# Designing a minibinder for PhoU

The target is the bacterial phosphate-specific transport system accessory protein PhoU.

Target sequence: MSKHLRNDLQHLKKELLFIGMTVEEAVEKSMRAFRKGDVDTARKIIEDDEVINAKEVEIEEECLKLLALYQPVAKDLRFLATVIKINNDLERMGDISAKISKRTISMAKELPIELPDQLKEMIQVTKTMVKDSLDAFFRQDASDSRQICKRDVIVDKLNKEIFRLVREKMQADPNNIDQYLDIVTATKSIERIADLATNIAQDVVYMVEGEIIRHKFLD

Starting binder: MSIPERERIREEGKANARASIRNVLKDDVSPELIEEIVRRSDRLADSIPLPEDVEFVGFYAMLSVLLDLIPDDPELIRRAVVEFLAN

Backbone model:
Amino acid sequence: MSKHLRNDLQHLKKELLFIGMTVEEAVEKSMRAFRKGDVDTARKIIEDDEVINAKEVEIEEECLKLLALYQPVAKDLRFLATVIKINNDLERMGDISAKISKRTISMAKELPIELPDQLKEMIQVTKTMVKDSLDAFFRQDASDSRQICKRDVIVDKLNKEIFRLVREKMQADPNNIDQYLDIVTATKSIERIADLATNIAQDVVYMVEGEIIRHKFLD
Amino acid sequence: MSIPERERIREEGKANARASIRNVLKDDVSPELIEEIVRRSDRLADSIPLPEDVEFVGFYAMLSVLLDLIPDDPELIRRAVVEFLAN
């Protein structure tokens, strides 16, 4: 029973690692494809979103099955609840990667405009936040969580700078409003991915501190 | 620029956002969703403390909330932006 639950939880962790790596790759590729105007990569990301959505459903169903079968308590209940939350965030990141990719395709239909340098920096910071938040979860190590959340301040600042620049550009160059809208739409999507990465980092803090506190006090 | 003048410009931007949302979306979006977009736009604009660029606040709040709540209607978003910038 306890051995069977432990084995099933380890299997669940492996499935979550797989979807996490898949989503991390989709996020990185969608942002790079937008920056480079890579329509072929964008189309593949949109097509592959169904795989992410299907895997998310499988993981959620497995969590519910384990809850019903084992009726776990304390730390194991908390772990399964955290997996459900992070699995949902990963599916959200996959959806947003597809939305960024739709903006790449949309912009390719219009005359090109130069992308803001702030977008390049925003993409790089967000990429590191996603990687580091998932690494923190799988290592069950909250030591980097504060630094991940601090990087969101950088992303937030860059997001507002891009919106400010775009407002000025739309006023000065109204014939290109559609391209500027695609830029801010993608920028907002990247900011949402960074927000989800901070949610994962915070969930790791809660999971680790609650587990550590309970272990110390129960032993 | 004086603090009362900044506050007036902020409120003008919020009013422009509300009018742009209501005027553009009225025939395509339910009244309930329109009022939720307006409420969220006002709340976001109010959450930006001590704005250095007070004229930015209305635009940012409106466009951010539209992108969050009607992301699949890019033509409506475009029209709301055009309406906002025209006033």
């Amino acid at each position: 029973m306890s051995k069977h639950l432990r084995n099933d939880l380890q299997h669940l962790k492996k499935e979550l690692l797989f979807i996490g790596m898949t989503v991390e790759e989709a996020v990185e590729k969608s942002m790079r494809a937008f920056r480079k105007g890579d329509v072929d990569t964008a189309r593949k990301i949109i097509e592959d979103d169904e795989v992410i959505n299907a895997k998310e459903v499988e993981i959620e169903e497995e969590c519910l099955k384990l809850l019903a079968l084992y009726q776990p308590v304390a730390k194991d209940l908390r772990f399964l609840a955290t997996v459900i939350k992070i699995n949902n965030d990963l599916e959200r990141m996959g959806d947003i990667s597809a939305k960024i990719s739709k903006r790449t395709i949309s912009m390719a239909k219009e005359l090109p405009i130069e992308l803001p340098d702030q977008l390049k920096e925003m993409i790089q910071v967000t990429k590191t936040m996603v990687k580091d938040s998932l690494d923190a979860f799988f290592r069950q190590d909250a030591s980097d969580s504060r630094q991940i959340c601090k990087r969101d301040v950088i992303v937030d600042k860059l997001n507002k700078e891009i919106f400010r620049l775009v407002r000025e550009k739309m006023q000065a160059d109204p014939n290109n409003i559609d391209q500027y809208l695609d830029i801010v739409t993608a920028t907002k999507s990247i900011e949402r991915i960074a927000d989800l990465a901070t949610n994962i980092a915070q969930d790791v803090v809660y999971m680790v501190e609650g587990e550590i506190i309970r272990h110390k006090f129960l032993d | 620029m004086s603090i009362p003048e900044r506050e007036r410009i902020r409120e003008e931007g919020k009013a422009n956002a509300r009018a742009s949302i209501r005027n553009v979306l009225k025939d395509d979006v339910s009244p309930e969703l329109i009022e939720e977009i307006v409420r969220r736009s006002d709340r976001l604009a109010d959450s930006i403390p001590l704005p250095e660029d007070v004229e930015f606040v209305g635009f940012y709040a409106m466009l951010s909330v539209l992108l969050d709540l009607i992301p699949d209607d890019p033509e409506l978003i475009r029209r709301a932006v055009v309406e906002f910038l025209a006033n």

All structures and binding changes here come from a computer model's assessment of each variant's interface, not from measurements.

## 1. I48F

What does an aromatic ring in a binder loop, I48F, do? Predicted binding stays about the same. I48 has no steady contact with the target, whereas F48 rests against target K160. An extra contact need not be a gain, and the starting sequence remains the working design.

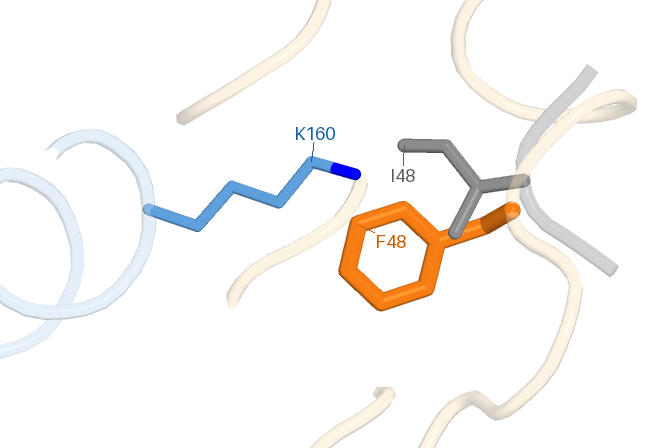
I48F beside target K160, with the old side chain gray, the new one orange and the target residue blue. These views use one predicted model apiece and draw its polar contacts as dashes; the description keeps to bonds found in a majority of the models.

## 2. D68N

Can an amide replace an acid in helix 3? D68N is a far poorer predicted binder. D68 forms salt bridges with target K188 and R192, while N68 keeps only a hydrogen bond to R192. Packing against target M170 and L181 also thins. The two side chains have similar shapes, so the charge probably matters.

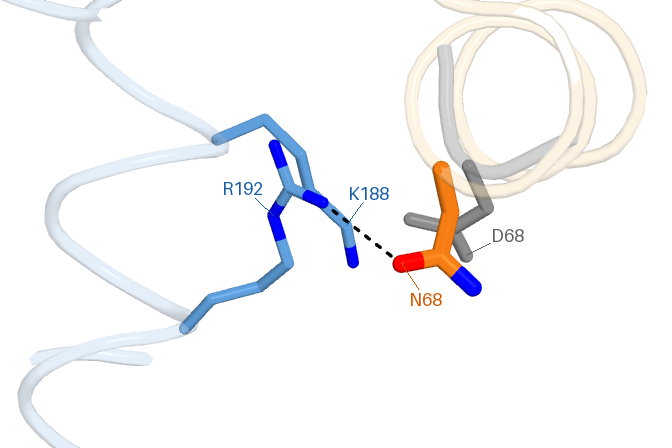
D68N with target K188 and R192.

## 3. D53G and F56N

What happens when D53G is paired with F56N? The variant comes out about level in the prediction. Glycine gives up the loop's salt bridge to target R164. N56 loses the ring's contact with target K160 but still touches R164, and both it and the backbone of binder E55 hydrogen-bond to target R167. The new bonds may offset the losses. Neither mutation is kept.

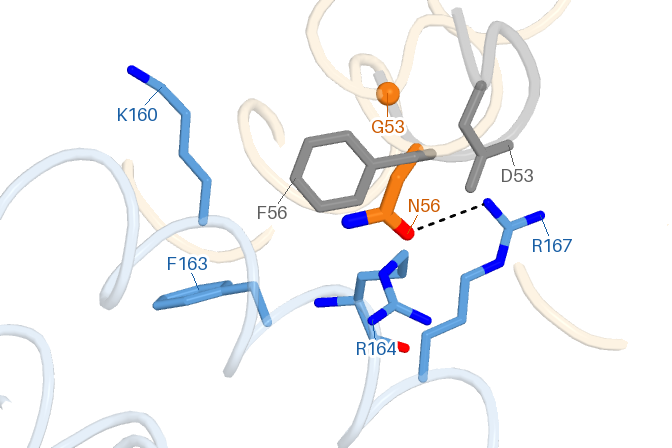
F56N and D53G with target K160, F163, R164 and R167.

## 4. D53F and F59Q

How does D53F fare alongside F59Q? The pair is expected to reduce affinity sharply. Beforehand, D53 pairs with target R164, and F59 lies against target R167 and M170. Afterward, the binder cannot be placed reliably. Since step 3 tolerates losing D53, polar glutamine at 59 is a suspect, but the effects are not separated.

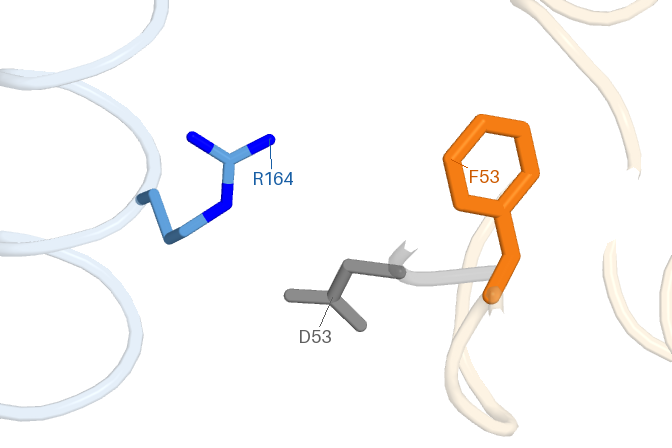
D53F near target R164, with the variant laid onto the earlier design's pose.

## 5. L85M

Does a longer, more flexible side chain in helix 4 matter? L85M leaves expected affinity essentially unchanged. Both residues touch target M170 and Q171, and methionine also reaches R167. Either hydrophobic side chain seems to serve, and the working design keeps leucine.

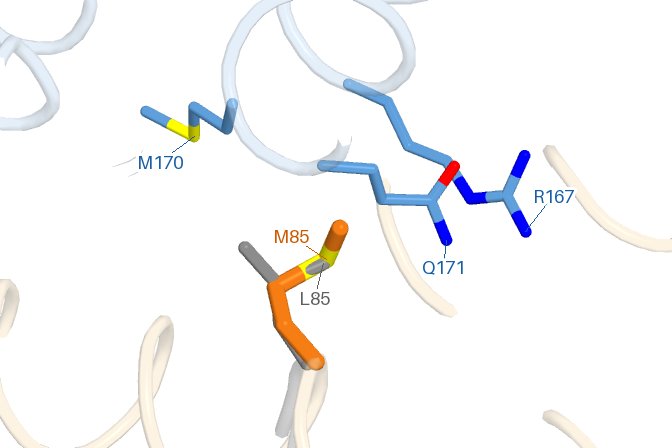
L85M with target R167, M170 and Q171.

## 6. F56S and R78F

What if F56S removes one ring while R78F adds another? This variant falls far behind in the prediction. Originally, F56 touches target K160 and R164, while R78 forms a salt bridge with target D178 and leans on L181. Now the binder sits differently: S56 hydrogen-bonds to target K85, and F78 meets target L64, L67, L80 and I84. These contacts apparently cannot replace the original interface.

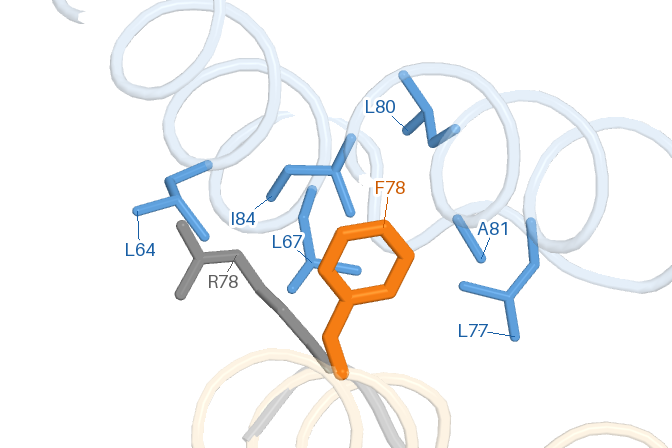
R78F among target L64, L67, L80 and I84, with the old binder overlaid on the variant.

## 7. D53N and S64L

Where do D53N and S64L take the design? Together they make a much poorer predicted binder. D53 pairs with target R164 and S64 grazes target F163 and K188, but the variant has no dependable placement. Leucine may crowd the interface, though it is never tested alone.

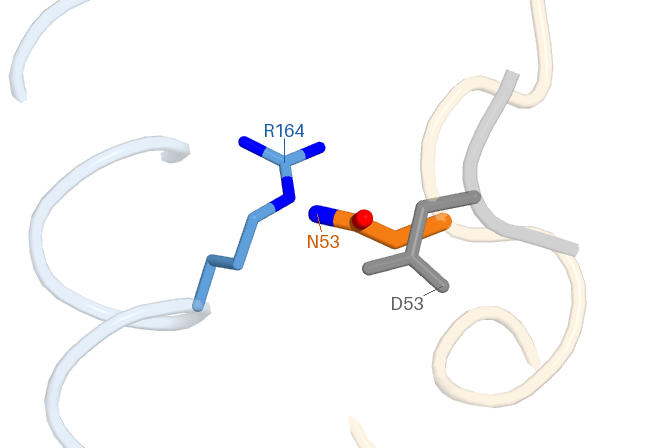
D53N near target R164, with the variant superposed on the earlier pose.

## 8. E55A

What comes of trimming a glutamate in helix 3? E55A is expected to enhance affinity, and it enters the working design. E55 only brushes target R167, whereas A55 sits against it, and binder F59 gains contact with target F163. Alanine favors helices, and its small size may let this one settle closer.

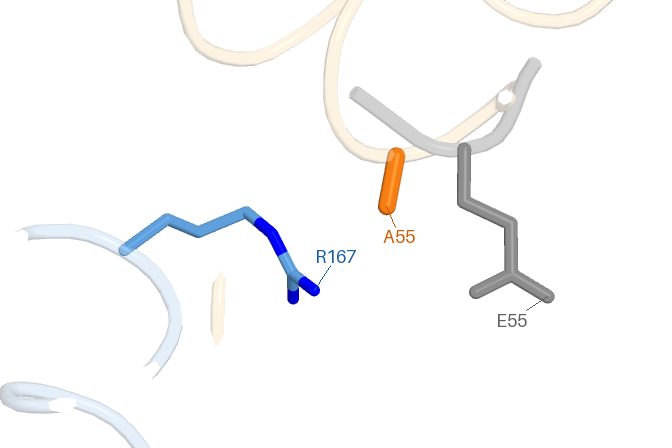
E55A beside target R167.

## 9. L67P and D68N

How does helix 3 respond to L67P with D68N? The pair comes out far behind in the prediction. In the working design, L67 touches target T185 and D68 pairs with target R192, while the variant's position is uncertain. Proline tends to disrupt helices, but D68N alone is already costly in step 2, so proline's share is unknown.

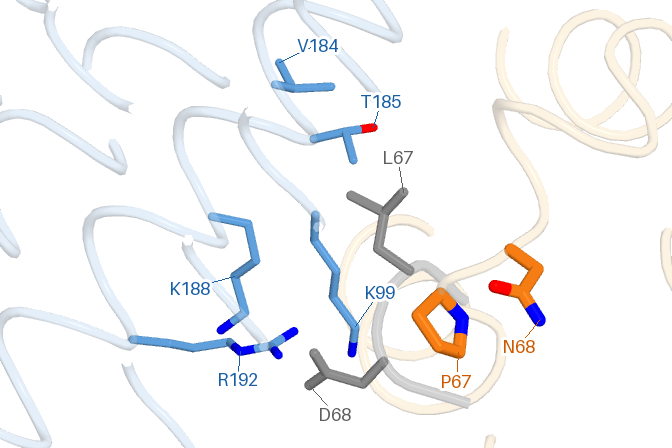
L67P and D68N, laid onto the earlier pose, with target V184, T185, K188 and R192.

## 10. F59L

Is leucine interchangeable with phenylalanine at binder position 59? F59L is expected to reduce affinity greatly. F59 nestles against target F163, R167 and M170, and with leucine the model finds no convincing arrangement. Hydrophobicity alone seems insufficient, perhaps because this patch needs a broad, flat ring.

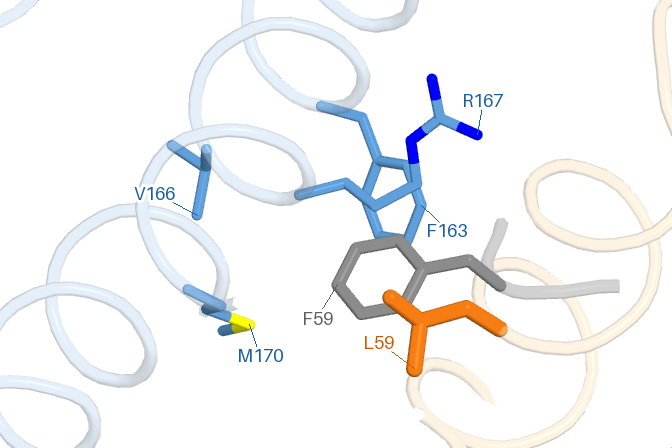
F59L with target F163, V166, R167 and M170.

## 11. F59W and Y60F

And if F59W enlarges that ring while Y60F removes a neighboring hydroxyl? The result is a better predicted binder, and both mutations join E55A in the working design. W59 retains the contacts with target F163, R167 and M170 and adds a hydrogen bond to the F163 backbone, which its indole NH makes possible. F60, like tyrosine, touches target K160 and F163.

Nearby, binder L63 trades target L181 for V184, binder L67 gains target F163 and K188, and binder A55 eases away from target R167. The hydrogen bond is a plausible reason for the gain, but the credit belongs to the pair.

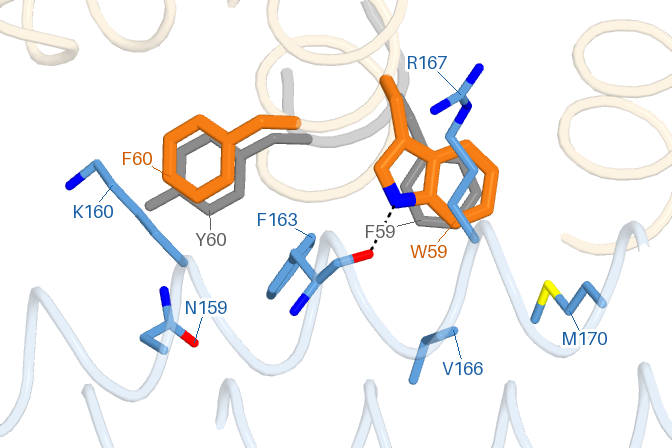
F59W and Y60F with target K160, F163, R167 and M170.

## 12. S47V and R78H

What follows from combining S47V with R78H? The variant lands well behind in the prediction. S47 only skims target K160, whereas R78 lies against target D178 in a salt bridge. No trustworthy pose remains. Histidine, shorter and mostly neutral, probably cannot maintain that bridge, although valine may contribute too.

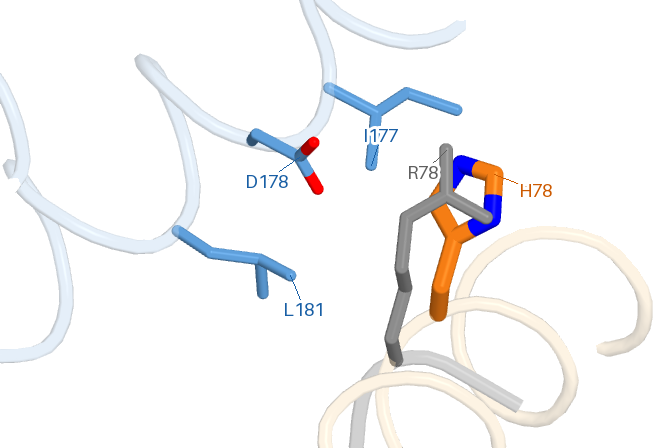
R78H with target I177, D178 and L181.

## 13. R78E

What does reversing the charge at binder position 78 do? R78E gives a far poorer predicted binder that cannot be positioned with confidence. Where arginine pairs with target D178, glutamate would set one acid against another. This single mutation supports a need for positive charge here, consistent with steps 6 and 12.

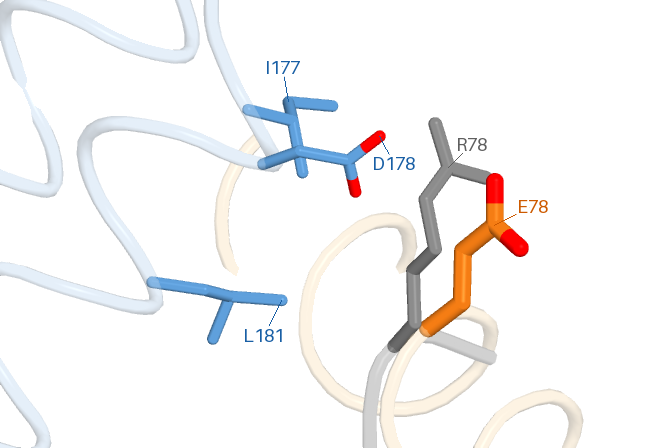
R78E, superposed on the earlier pose, with target I177, D178 and L181.

## 14. I48V

Does shortening a loop side chain by one carbon register? I48V is expected to reduce affinity. I48 now lightly touches target K160, while valine makes no lasting contact, and binder D53 gains a salt bridge to target R164. These contacts do not readily explain the decline.

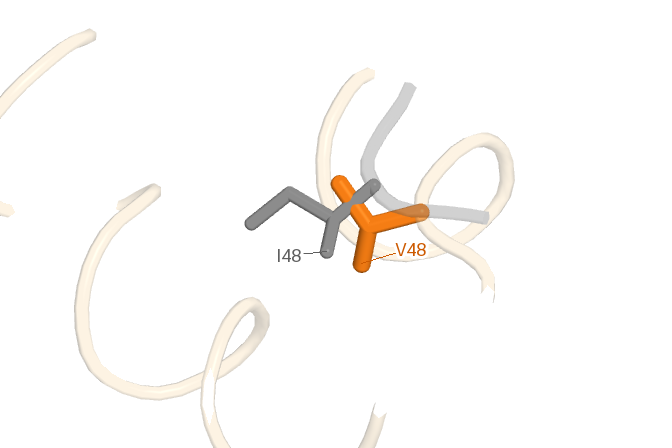
I48V, with the old binder overlaid on the variant and no target residue close enough to draw.

## 15. I48Q

How about a polar residue in the same place? I48Q comes out far behind in the prediction. Glutamine also loses the faint contact with target K160, which hardly accounts for so large a drop. Given that phenylalanine is tolerated in step 1, a bulky hydrophobic residue may support the binder's own loop.

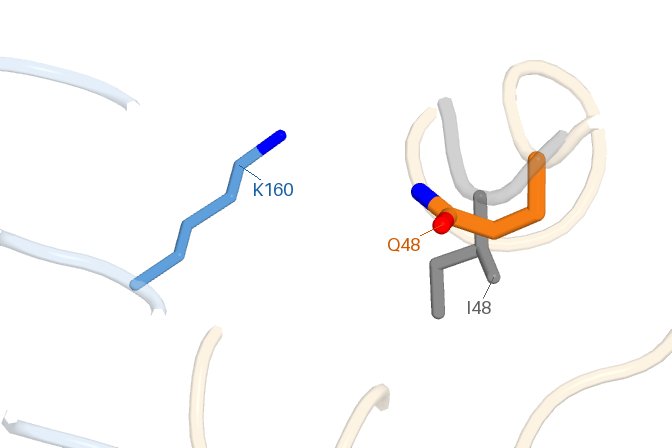
I48Q near target K160, with the old binder overlaid on the variant.

## 16. A55P and F60L

What do A55P and F60L do together? They yield a poorer predicted binder. Proline, like alanine, only grazes target R167, and L60 keeps target F163 but loses K160. Binder F56 loses both of those partners, and binder W59 loses its packing on F163. New polar links from binder D53 to target K160 and R164, and from binder S64 to target K188, apparently do not repay the lost aromatic packing.

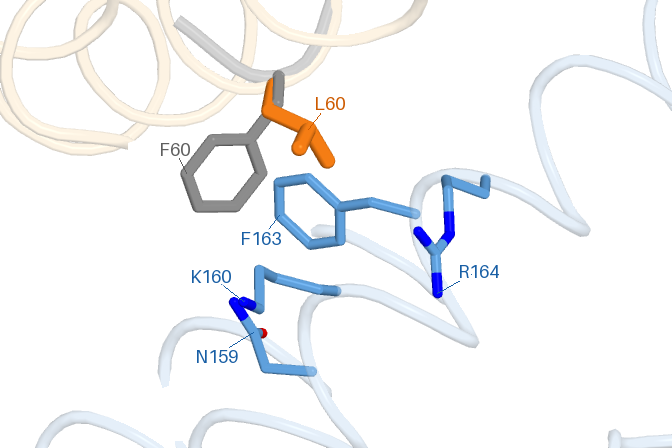
F60L with target N159, K160, F163 and R164.

## 17. A55Y and V82A

What if A55Y adds bulk while V82A removes it? The combination is expected to reduce affinity substantially. Y55 makes fuller contact with target R167 than alanine does, while A82 loses valine's light touch on target I177. Packing also disappears between binder L67 and target F163, and between binder R78 and target D178. Either mutation could be shifting how the helices sit.

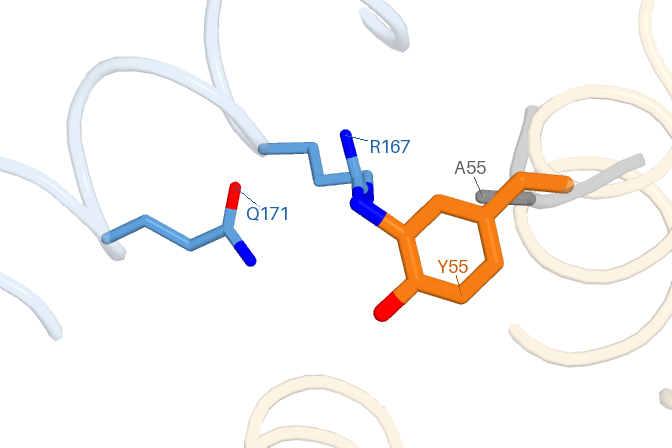
A55Y with target R167 and Q171.

## What does PhoU want from a binder?

The best design overall carries E55A, F59W and Y60F. It is a better predicted binder than the start, with a confidently modelled interface.

Final sequence: MSIPERERIREEGKANARASIRNVLKDDVSPELIEEIVRRSDRLADSIPLPEDVAFVGWFAMLSVLLDLIPDDPELIRRAVVEFLAN

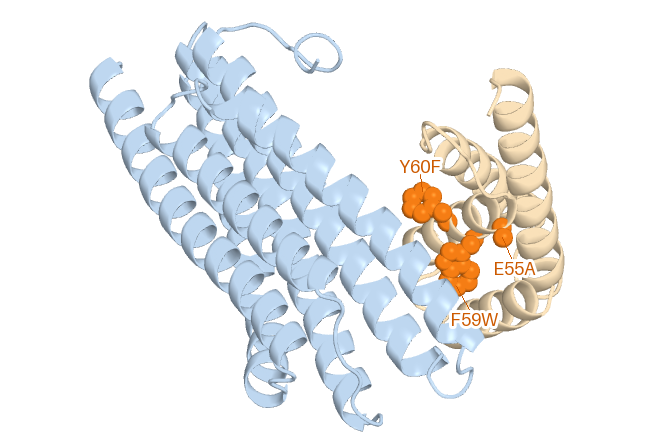
The final complex, with the target pale blue, the binder pale orange and side chains that differ from the start as orange spheres.

The predictions favor a hydrophobic face on binder helix 3, gathered around target F163. Binder F56, W59 and F60 cover that ring along with target K160, R164, R167 and M170. Position 59 appears to need an aromatic residue, and the best combination tried is W59 with F60. Position 56 is less strict, accepting asparagine alongside D53G. Binder L63 and L67 extend the face to target V184. From helix 4, hydrophobic I77 meets target L181, while binder V81 and L85 cover target M170.

The predictions also favor two charge pairs: binder D68 with target K188, and binder R78 with target D178. Alanine suits binder position 55, a bulky hydrophobic residue suits 48, and a small residue may be safest at 64.

They disfavor neutralizing binder D68, reversing the charge at 78, shrinking the ring at 59 to leucine, and making 48 smaller or polar. Proline in helix 3 also looks risky, although that evidence comes only from paired mutations.